# Nanobody mutations at a charged and aromatic site on a DUF1064 protein

The site on this bacterial DUF1064 domain-containing protein mixes aromatic and aliphatic side chains with arginines. A binder has to cover nonpolar surface while accommodating the positive charges beside it, although the two kinds of surface call for different chemistry.

Target sequence: MKKKSYRGTRCEKRTMSKCADGVARTYSVLESKYADKLEADPNVKEFRCQVLLEGLDIGKYCSDFVATKVDGELMVRECVYRKHLTKPMTAKLLDASRNFWRRRWVEDWGIVVDKKEDADGEKPTD

Starting nanobody (VHH) sequence: QVQLVESGGGSVQAGGSLRLSCAASGSVTLNDVSGWFRQAPGKEREGVAALMGFIGHTYYADSVKGRFTVSLDNAKNTVYLQMNSLKPEDTALYYCAADFEGPGPGRIKGDVKYWGQGTQVTVSA

Computed backbone of the complex, before any changes:
Amino acid sequence: MKKKSYRGTRCEKRTMSKCADGVARTYSVLESKYADKLEADPNVKEFRCQVLLEGLDIGKYCSDFVATKVDGELMVRECVYRKHLTKPMTAKLLDASRNFWRRRWVEDWGIVVDKKEDADGEKPTD
Amino acid sequence: QVQLVESGGGSVQAGGSLRLSCAASGSVTLNDVSGWFRQAPGKEREGVAALMGFIGHTYYADSVKGRFTVSLDNAKNTVYLQMNSLKPEDTALYYCAADFEGPGPGRIKGDVKYWGQGTQVTVSA
């Protein structure tokens, strides 16, 4: 079970020099914008998109971004739209990701959310 | 049942090099967290090098940084430890380890699920 495929979002592929295999694969505007931030960040040496986390009780899940910082430490970021933050399944998936990475000594774990302005603009006005 | 098999140990003079190999069999994967520990006589077993294979990220004990290199060949299901500029202090029984986790100093610590039998490395002055 992957949070990204649930929405039917198409994969956007872009050539990015800091992406480990040369191509960034993103499944939302939020992810696309964050990939741009990683590419421009002088503290980021390299990053990977859609890193599969094996062995989770909740099933298959991909972390959106795993970056190697210039000091050699890892950073993990999960992109989540604000409208999903109150959903119990979102909390379960984020918890599973956080625990996975903490057990592998990655402490720099966080979420990336859309701006409040962008979140309002994405919803239909009805 | 032994699922991790080390090889490549032996005797070498200080300044020399050795390459240890550890082949995994059965259901044991080296692509998550795998690596090497060592135990010298009268000392506690200590972590030497570890690899988070699925993202290619490595960790080393301070005492071996710059001299030792851990690597993984997924096709052969084999993890390696290249040991250069060996010192008498590196003399120990070296163990392959897989499926270990937990926070700790040096990031090469935690409960190890799979151990190899060990291979002896002896470095003479």

All structures and effects on binding described here come from computation, and none is a laboratory measurement. Residues are numbered sequentially along each chain, without an antibody numbering scheme. Every mutation is in the binder, and each variant is built on and compared with the best design so far, initially the starting nanobody.

## The CDR2 tip and its flanking loops

With phenylalanine 54 to aspartate and histidine 57 to threonine, the nanobody is predicted to be a far weaker binder. Before mutation, binder Phe54 rests against target Val51, Phe100, Trp101 and Arg104, while binder His57 touches target Leu74 and hydrogen-bonds to the backbone of target Gly72. The variant has no reliable bound structure. Putting a carboxylate in place of a ring on nonpolar surface is probably costly, but either mutation could be responsible.

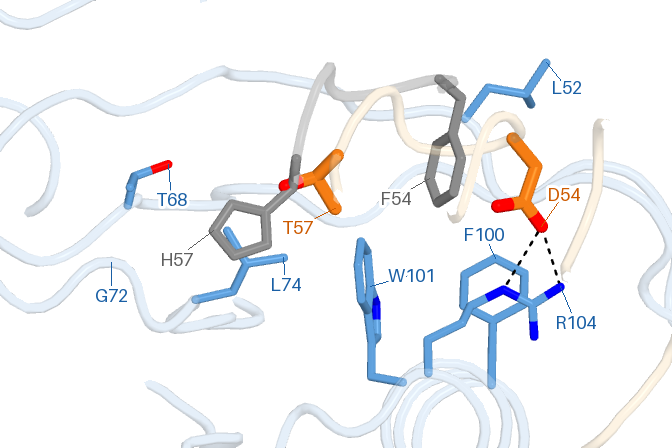
Phenylalanine 54 to aspartate and histidine 57 to threonine near target Gly72, Leu74, Phe100 and Trp101, with old side chains gray, new ones orange and target residues blue. These views use one predicted model apiece and draw its polar contacts as dashes; the text follows the consensus of the predictions, so the two can differ.

The pairing of aspartate 32 to isoleucine with glycine 102 to asparagine roughly matches the best design so far in the prediction. In CDR1, Ile32 gives up a salt bridge to target Arg104 and only grazes the target. In CDR3, Asn102 replaces the glycine's backbone hydrogen bond to target Trp105 with one to the backbone of target Arg103, and leans on Trp105. These changes may offset each other, or each may matter little.

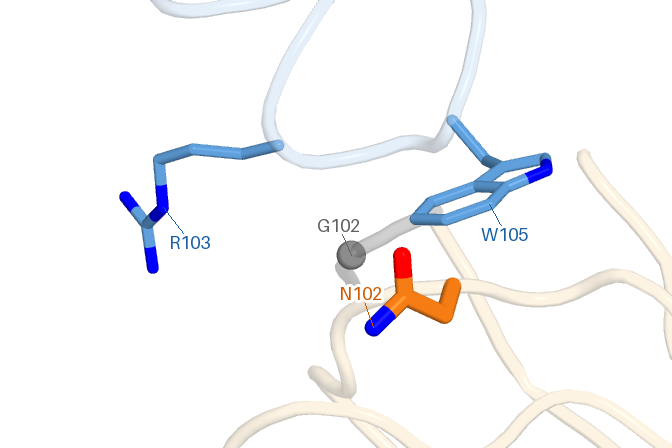
Glycine 102 to asparagine beside target Arg103 and Trp105, with the old binder overlaid on the new pose.

When isoleucine 55 to aspartate is assessed alone, the modelled binder falls far short of the best design so far. Binder Ile55 lies against target Arg48, Val51, Leu74 and Trp101, whereas the aspartate variant cannot be placed with confidence. Although an arginine is nearby, the surroundings are largely hydrophobic, and the likely cost is stripping water from a charged group.

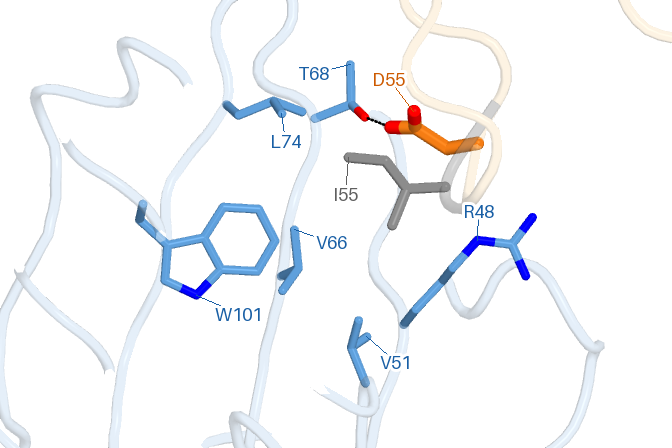
Isoleucine 55 to aspartate among target Arg48, Val51, Leu74 and Trp101.

The variant with aspartate 32 to glutamate and arginine 107 to phenylalanine is expected to be about as effective a binder as its parent. Glu32 keeps the salt bridge to target Arg104. Binder Phe107 does not retain the arginine's contact with target Trp105, and binder Glu101 stops packing against target Arg103. Those CDR3 contacts appear dispensable here, and the starting design stays in place.

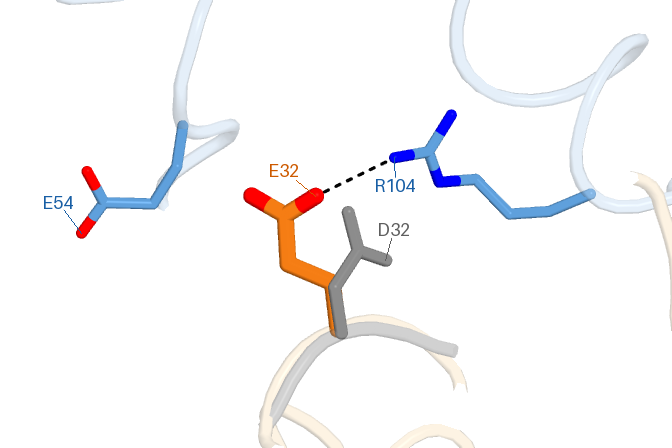
Aspartate 32 to glutamate with target Glu54 and Arg104.

## CDR2 beside target Arg48

Together, isoleucine 55 to valine and glycine 56 to aspartate outperform the best design so far in the prediction. The shorter Val55 remains against target Arg48 but gives up the rest of the isoleucine's packing. Asp56 forms a salt bridge with that arginine, where the glycine made no lasting contact. Position 56 plausibly offers a charge a better setting than position 55 does, although neither mutation can be credited separately. Both are carried forward.

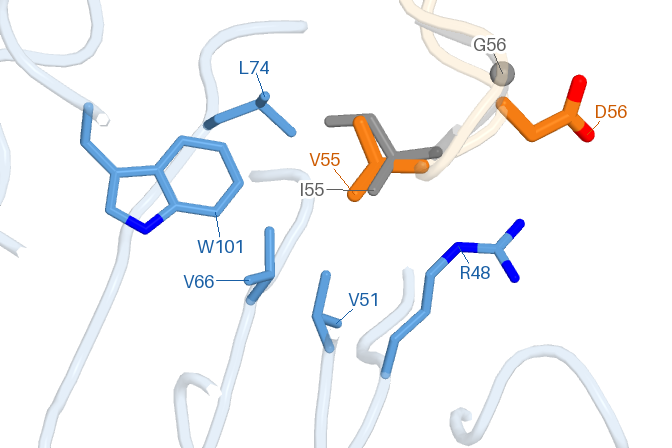
Isoleucine 55 to valine and glycine 56 to aspartate near target Arg48, Val51 and Trp101.

## CDR1 and CDR3 around target Arg104

With aspartate 32 to asparagine and glycine 102 to leucine, the modelled binder performs much like the new best design. Asn32 turns the salt bridge with target Arg104 into a hydrogen bond. Binder Gly102 only brushes the target in the parent, whereas Leu102 lies against target Arg104 and forms a backbone hydrogen bond with target Arg103. Binder Pro105 also meets target Trp105, but binder His57 loses its bond to target Gly72. The exchange seems to balance out.

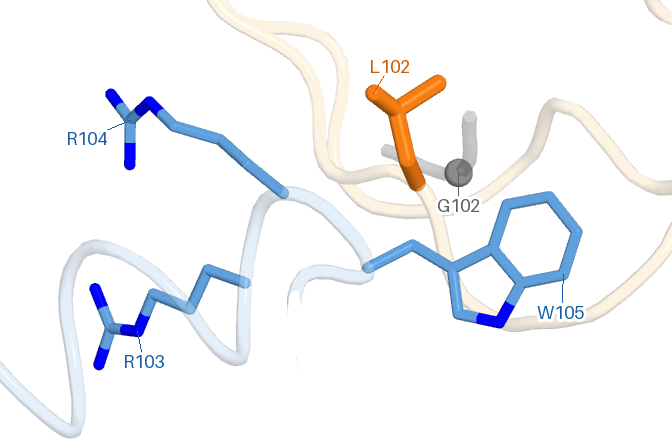
Glycine 102 to leucine beside target Arg103, Arg104 and Trp105.

Aspartate 32 to glutamate, now on its own, gives a weaker predicted binder. The salt bridge to target Arg104 survives, but the longer side chain also presses against target Glu54, bringing like charges together. Repulsion is a reasonable explanation. The same mutation was tolerated earlier with a different parent and a partner mutation, so the penalty seems to depend on context.

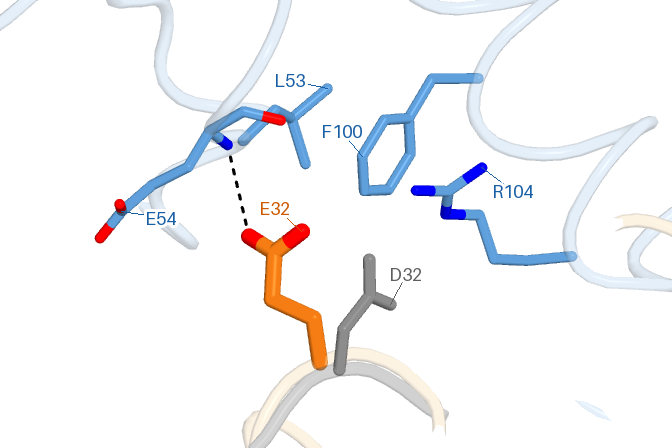
Aspartate 32 to glutamate near target Glu54, Phe100 and Arg104.

The combination of aspartate 32 to tyrosine and valine 33 to tyrosine underperforms the best design so far by a wide computed margin. Tyr32 exchanges the salt bridge to target Arg104 for packing on target Glu54 and Phe100. Tyr33 makes no lasting target contact, losing even the valine's light touch on Arg104. Adjacent large rings may be difficult to fit into this part of CDR1.

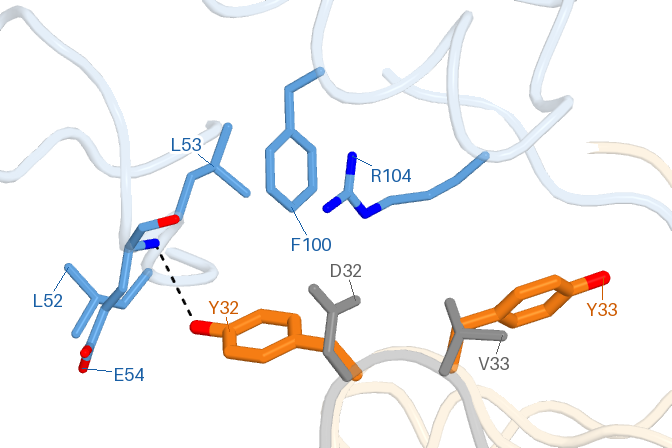
Aspartate 32 to tyrosine and valine 33 to tyrosine near target Glu54, Phe100 and Arg104.

After lysine 109 to valine, the nanobody is predicted to perform like the best design so far. Neither side chain at this CDR3 position holds a contact with the target, so removing the positive charge presumably changes little at the interface.

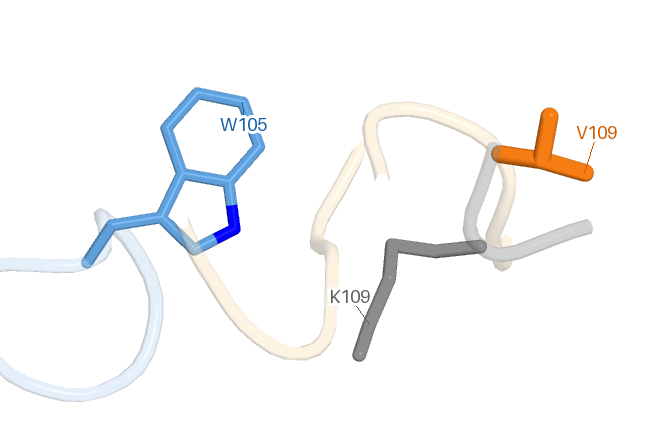
Lysine 109 to valine, shown with target Trp105.

## CDR2 and CDR3 along the nonpolar face

Valine 55 to tryptophan with histidine 57 to tyrosine yields a far weaker binder in the prediction. The parent has Val55 against target Arg48, and His57 against target Leu74 with a hydrogen bond to the target Gly72 backbone. No dependable arrangement emerges for the variant. The larger rings may crowd this surface, and tyrosine cannot reproduce the histidine's bonding geometry, but the two effects are not separated.

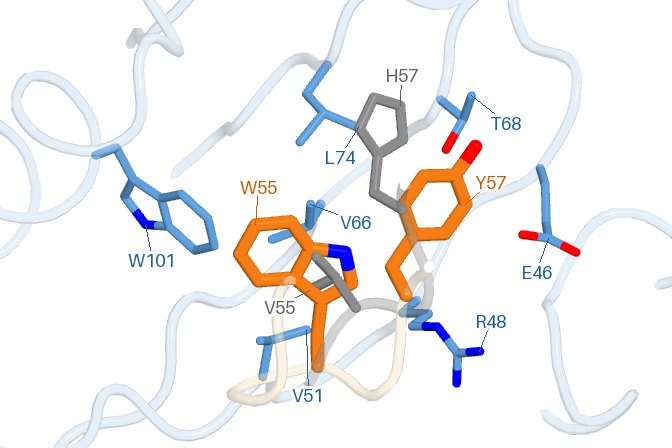
Valine 55 to tryptophan and histidine 57 to tyrosine near target Arg48, Val51, Leu74 and Trp101.

The set of tyrosine 59 to phenylalanine and glycine 102 to arginine is computed to underperform the best design so far. Binder position 59 has no persistent target contact before or after, while Arg102 gains packing on target Trp105. The contacts do not explain the decline, though an added positive charge near target Arg103 and Arg104 could be unfavorable.

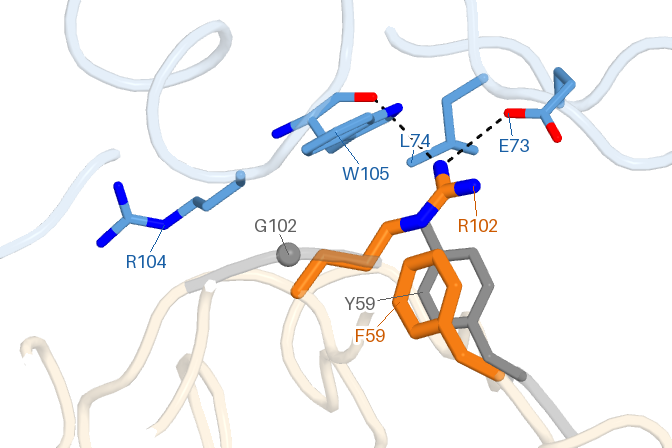
Tyrosine 59 to phenylalanine and glycine 102 to arginine with target Leu74, Arg104 and Trp105.

With methionine 52 to valine and glutamate 101 to asparagine, predicted performance stays about level. Binder Val52 touches target Trp105 instead of the methionine's partner, target Arg104, which now meets binder Phe54. Asn101 settles against target Arg103, which the glutamate only skimmed. The salt bridge between binder Asp56 and target Arg48 disappears, so contacts seem to be redistributed without net benefit.

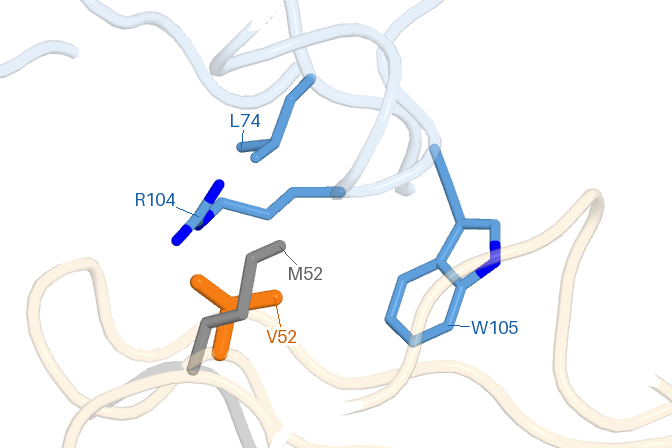
Methionine 52 to valine beside target Leu74, Arg104 and Trp105.

A variant carrying phenylalanine 54 to tyrosine and glutamate 101 to aspartate is expected to be a much weaker binder. In the parent, Phe54 sits against target Val51, Phe100 and Trp101, and binder Glu101 scarcely reaches the target. The variant's placement is too uncertain to read contacts from. A hydroxyl pushed into the hydrophobic cluster is a plausible cause, although the shortened CDR3 side chain may contribute.

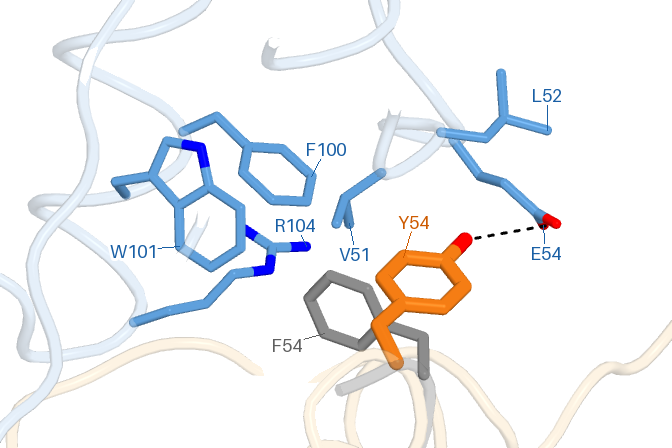
Phenylalanine 54 to tyrosine among target Val51, Phe100, Trp101 and Arg104.

## The surroundings of target Arg104 and Trp105

Aspartate 32 to tyrosine alone underperforms the best design so far in the prediction. The ring lies against target Glu54 and forfeits the salt bridge to target Arg104, while binder Val55 loses contact with target Arg48. Because variants with isoleucine or asparagine here held level, lost charge may matter less than added reach toward Glu54. The decline is smaller than with both tyrosines, suggesting that Tyr33 added to the earlier penalty.

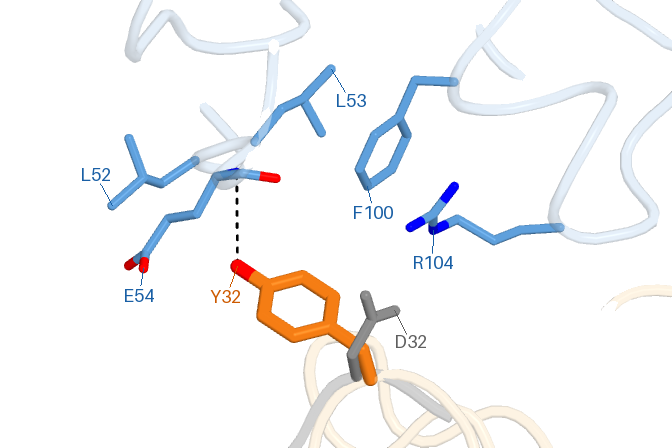
Aspartate 32 to tyrosine near target Glu54, Phe100 and Arg104.

Assessed alone, glycine 102 to methionine gives a modelled binder on a par with the best design so far. Like leucine, Met102 replaces the glycine's faint contacts with packing on target Arg104 and a backbone hydrogen bond to target Arg103. Binder His57 again loses its bond to target Gly72, which suggests that a closer fit at CDR3 comes at the expense of CDR2.

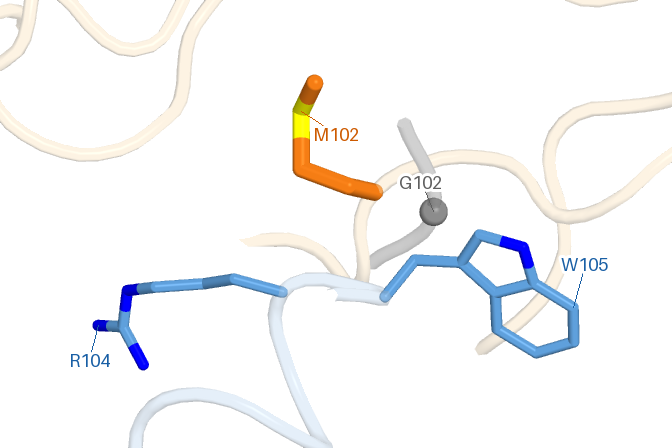
Glycine 102 to methionine beside target Arg104 and Trp105.

The lysine 109 to threonine variant is predicted to be about as effective a binder as its parent. The small polar side chain, like the lysine, makes no sustained contact with the target.

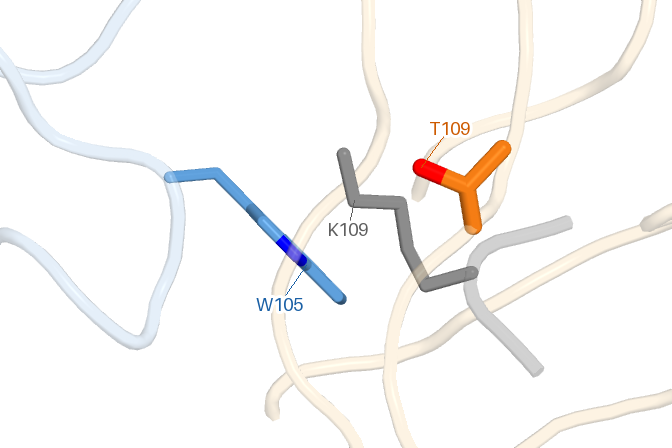
Lysine 109 to threonine, shown with target Trp105.

Lysine 109 to leucine is computed to stand about level with the best design so far. Leucine also finds no steady partner on the target, and the similar results with valine and threonine suggest that this position lies outside the interface.

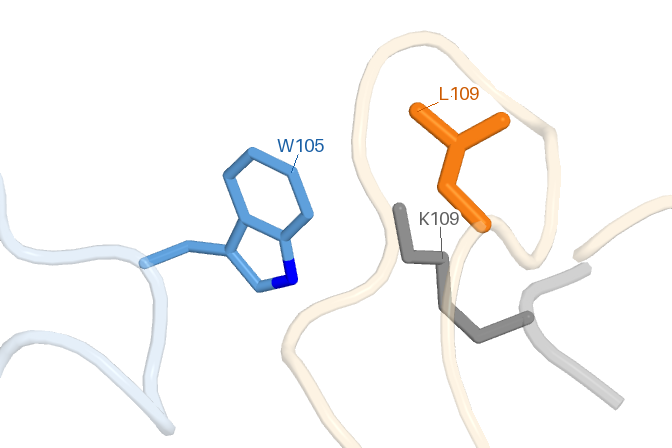
Lysine 109 to leucine, shown with target Trp105.

With methionine 52 to leucine, the modelled binder outperforms the best design so far, and the mutation is kept. Binder Leu52 retains the methionine's contact with target Arg104 and adds target Trp105, whereas valine packed only on the tryptophan. Binder Phe54 also gains packing on Arg104, and binder Tyr59 hydrogen-bonds to that arginine's backbone. The salt bridge from binder Asp56 to target Arg48 is lost. Leucine probably combines enough reach with a branched shape that fits against both target residues.

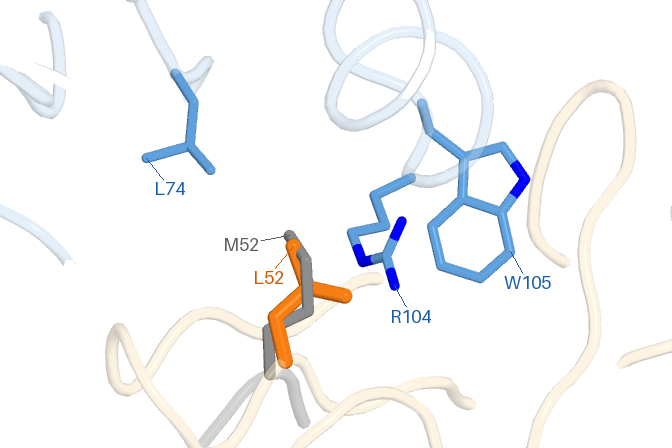
Methionine 52 to leucine beside target Leu74, Arg104 and Trp105.

## The complex and what the site favors

The best design overall carries methionine 52 to leucine, isoleucine 55 to valine and glycine 56 to aspartate, all in CDR2. It is predicted to be far better than the starting nanobody, and its interface is modelled with confidence.

Final nanobody sequence: QVQLVESGGGSVQAGGSLRLSCAASGSVTLNDVSGWFRQAPGKEREGVAALLGFVDHTYYADSVKGRFTVSLDNAKNTVYLQMNSLKPEDTALYYCAADFEGPGPGRIKGDVKYWGQGTQVTVSA

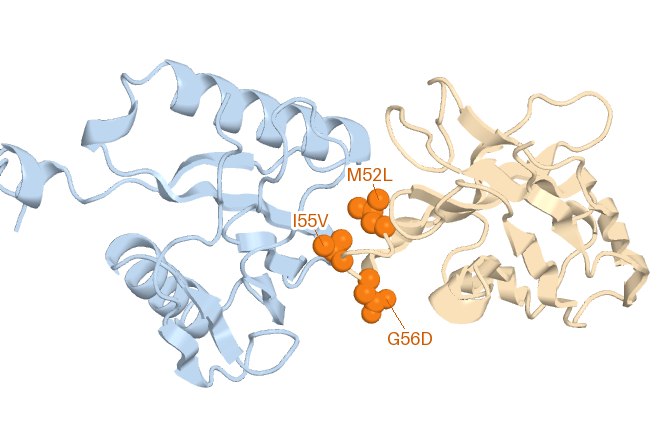
The final complex, with the target pale blue, the binder pale orange and side chains that differ from the start as orange spheres.

The predictions favor an interface centered on CDR2. Binder Phe54 covers target Val51, Phe100, Trp101 and Arg104, and a compact hydrophobic residue at binder position 55 meets target Arg48 and Val51. Leucine at binder position 52 spans target Arg104 and Trp105, and binder Val33, Ala50, Tyr59 and Phe100 also pack on that tryptophan. Binder His57 and Tyr59 supply hydrogen bonds to the target backbone.

Around this core, the predictions favor a short side chain such as aspartate at binder position 32, facing target Arg104. Binder Glu101 pairs with target Arg103, though a variant with asparagine there holds level. Aspartate suits binder position 56, but its salt bridge is absent from the final model and appears optional. Binder position 109 is permissive, and 102 accepts several uncharged side chains without gain.

The clearest things to avoid are aspartate at binder position 55 and long or bulky side chains at 32. On the less certain evidence of paired mutations, the predictions also disfavor polar groups at 54, large rings at 33 and 55, replacement of His57, and arginine at 102.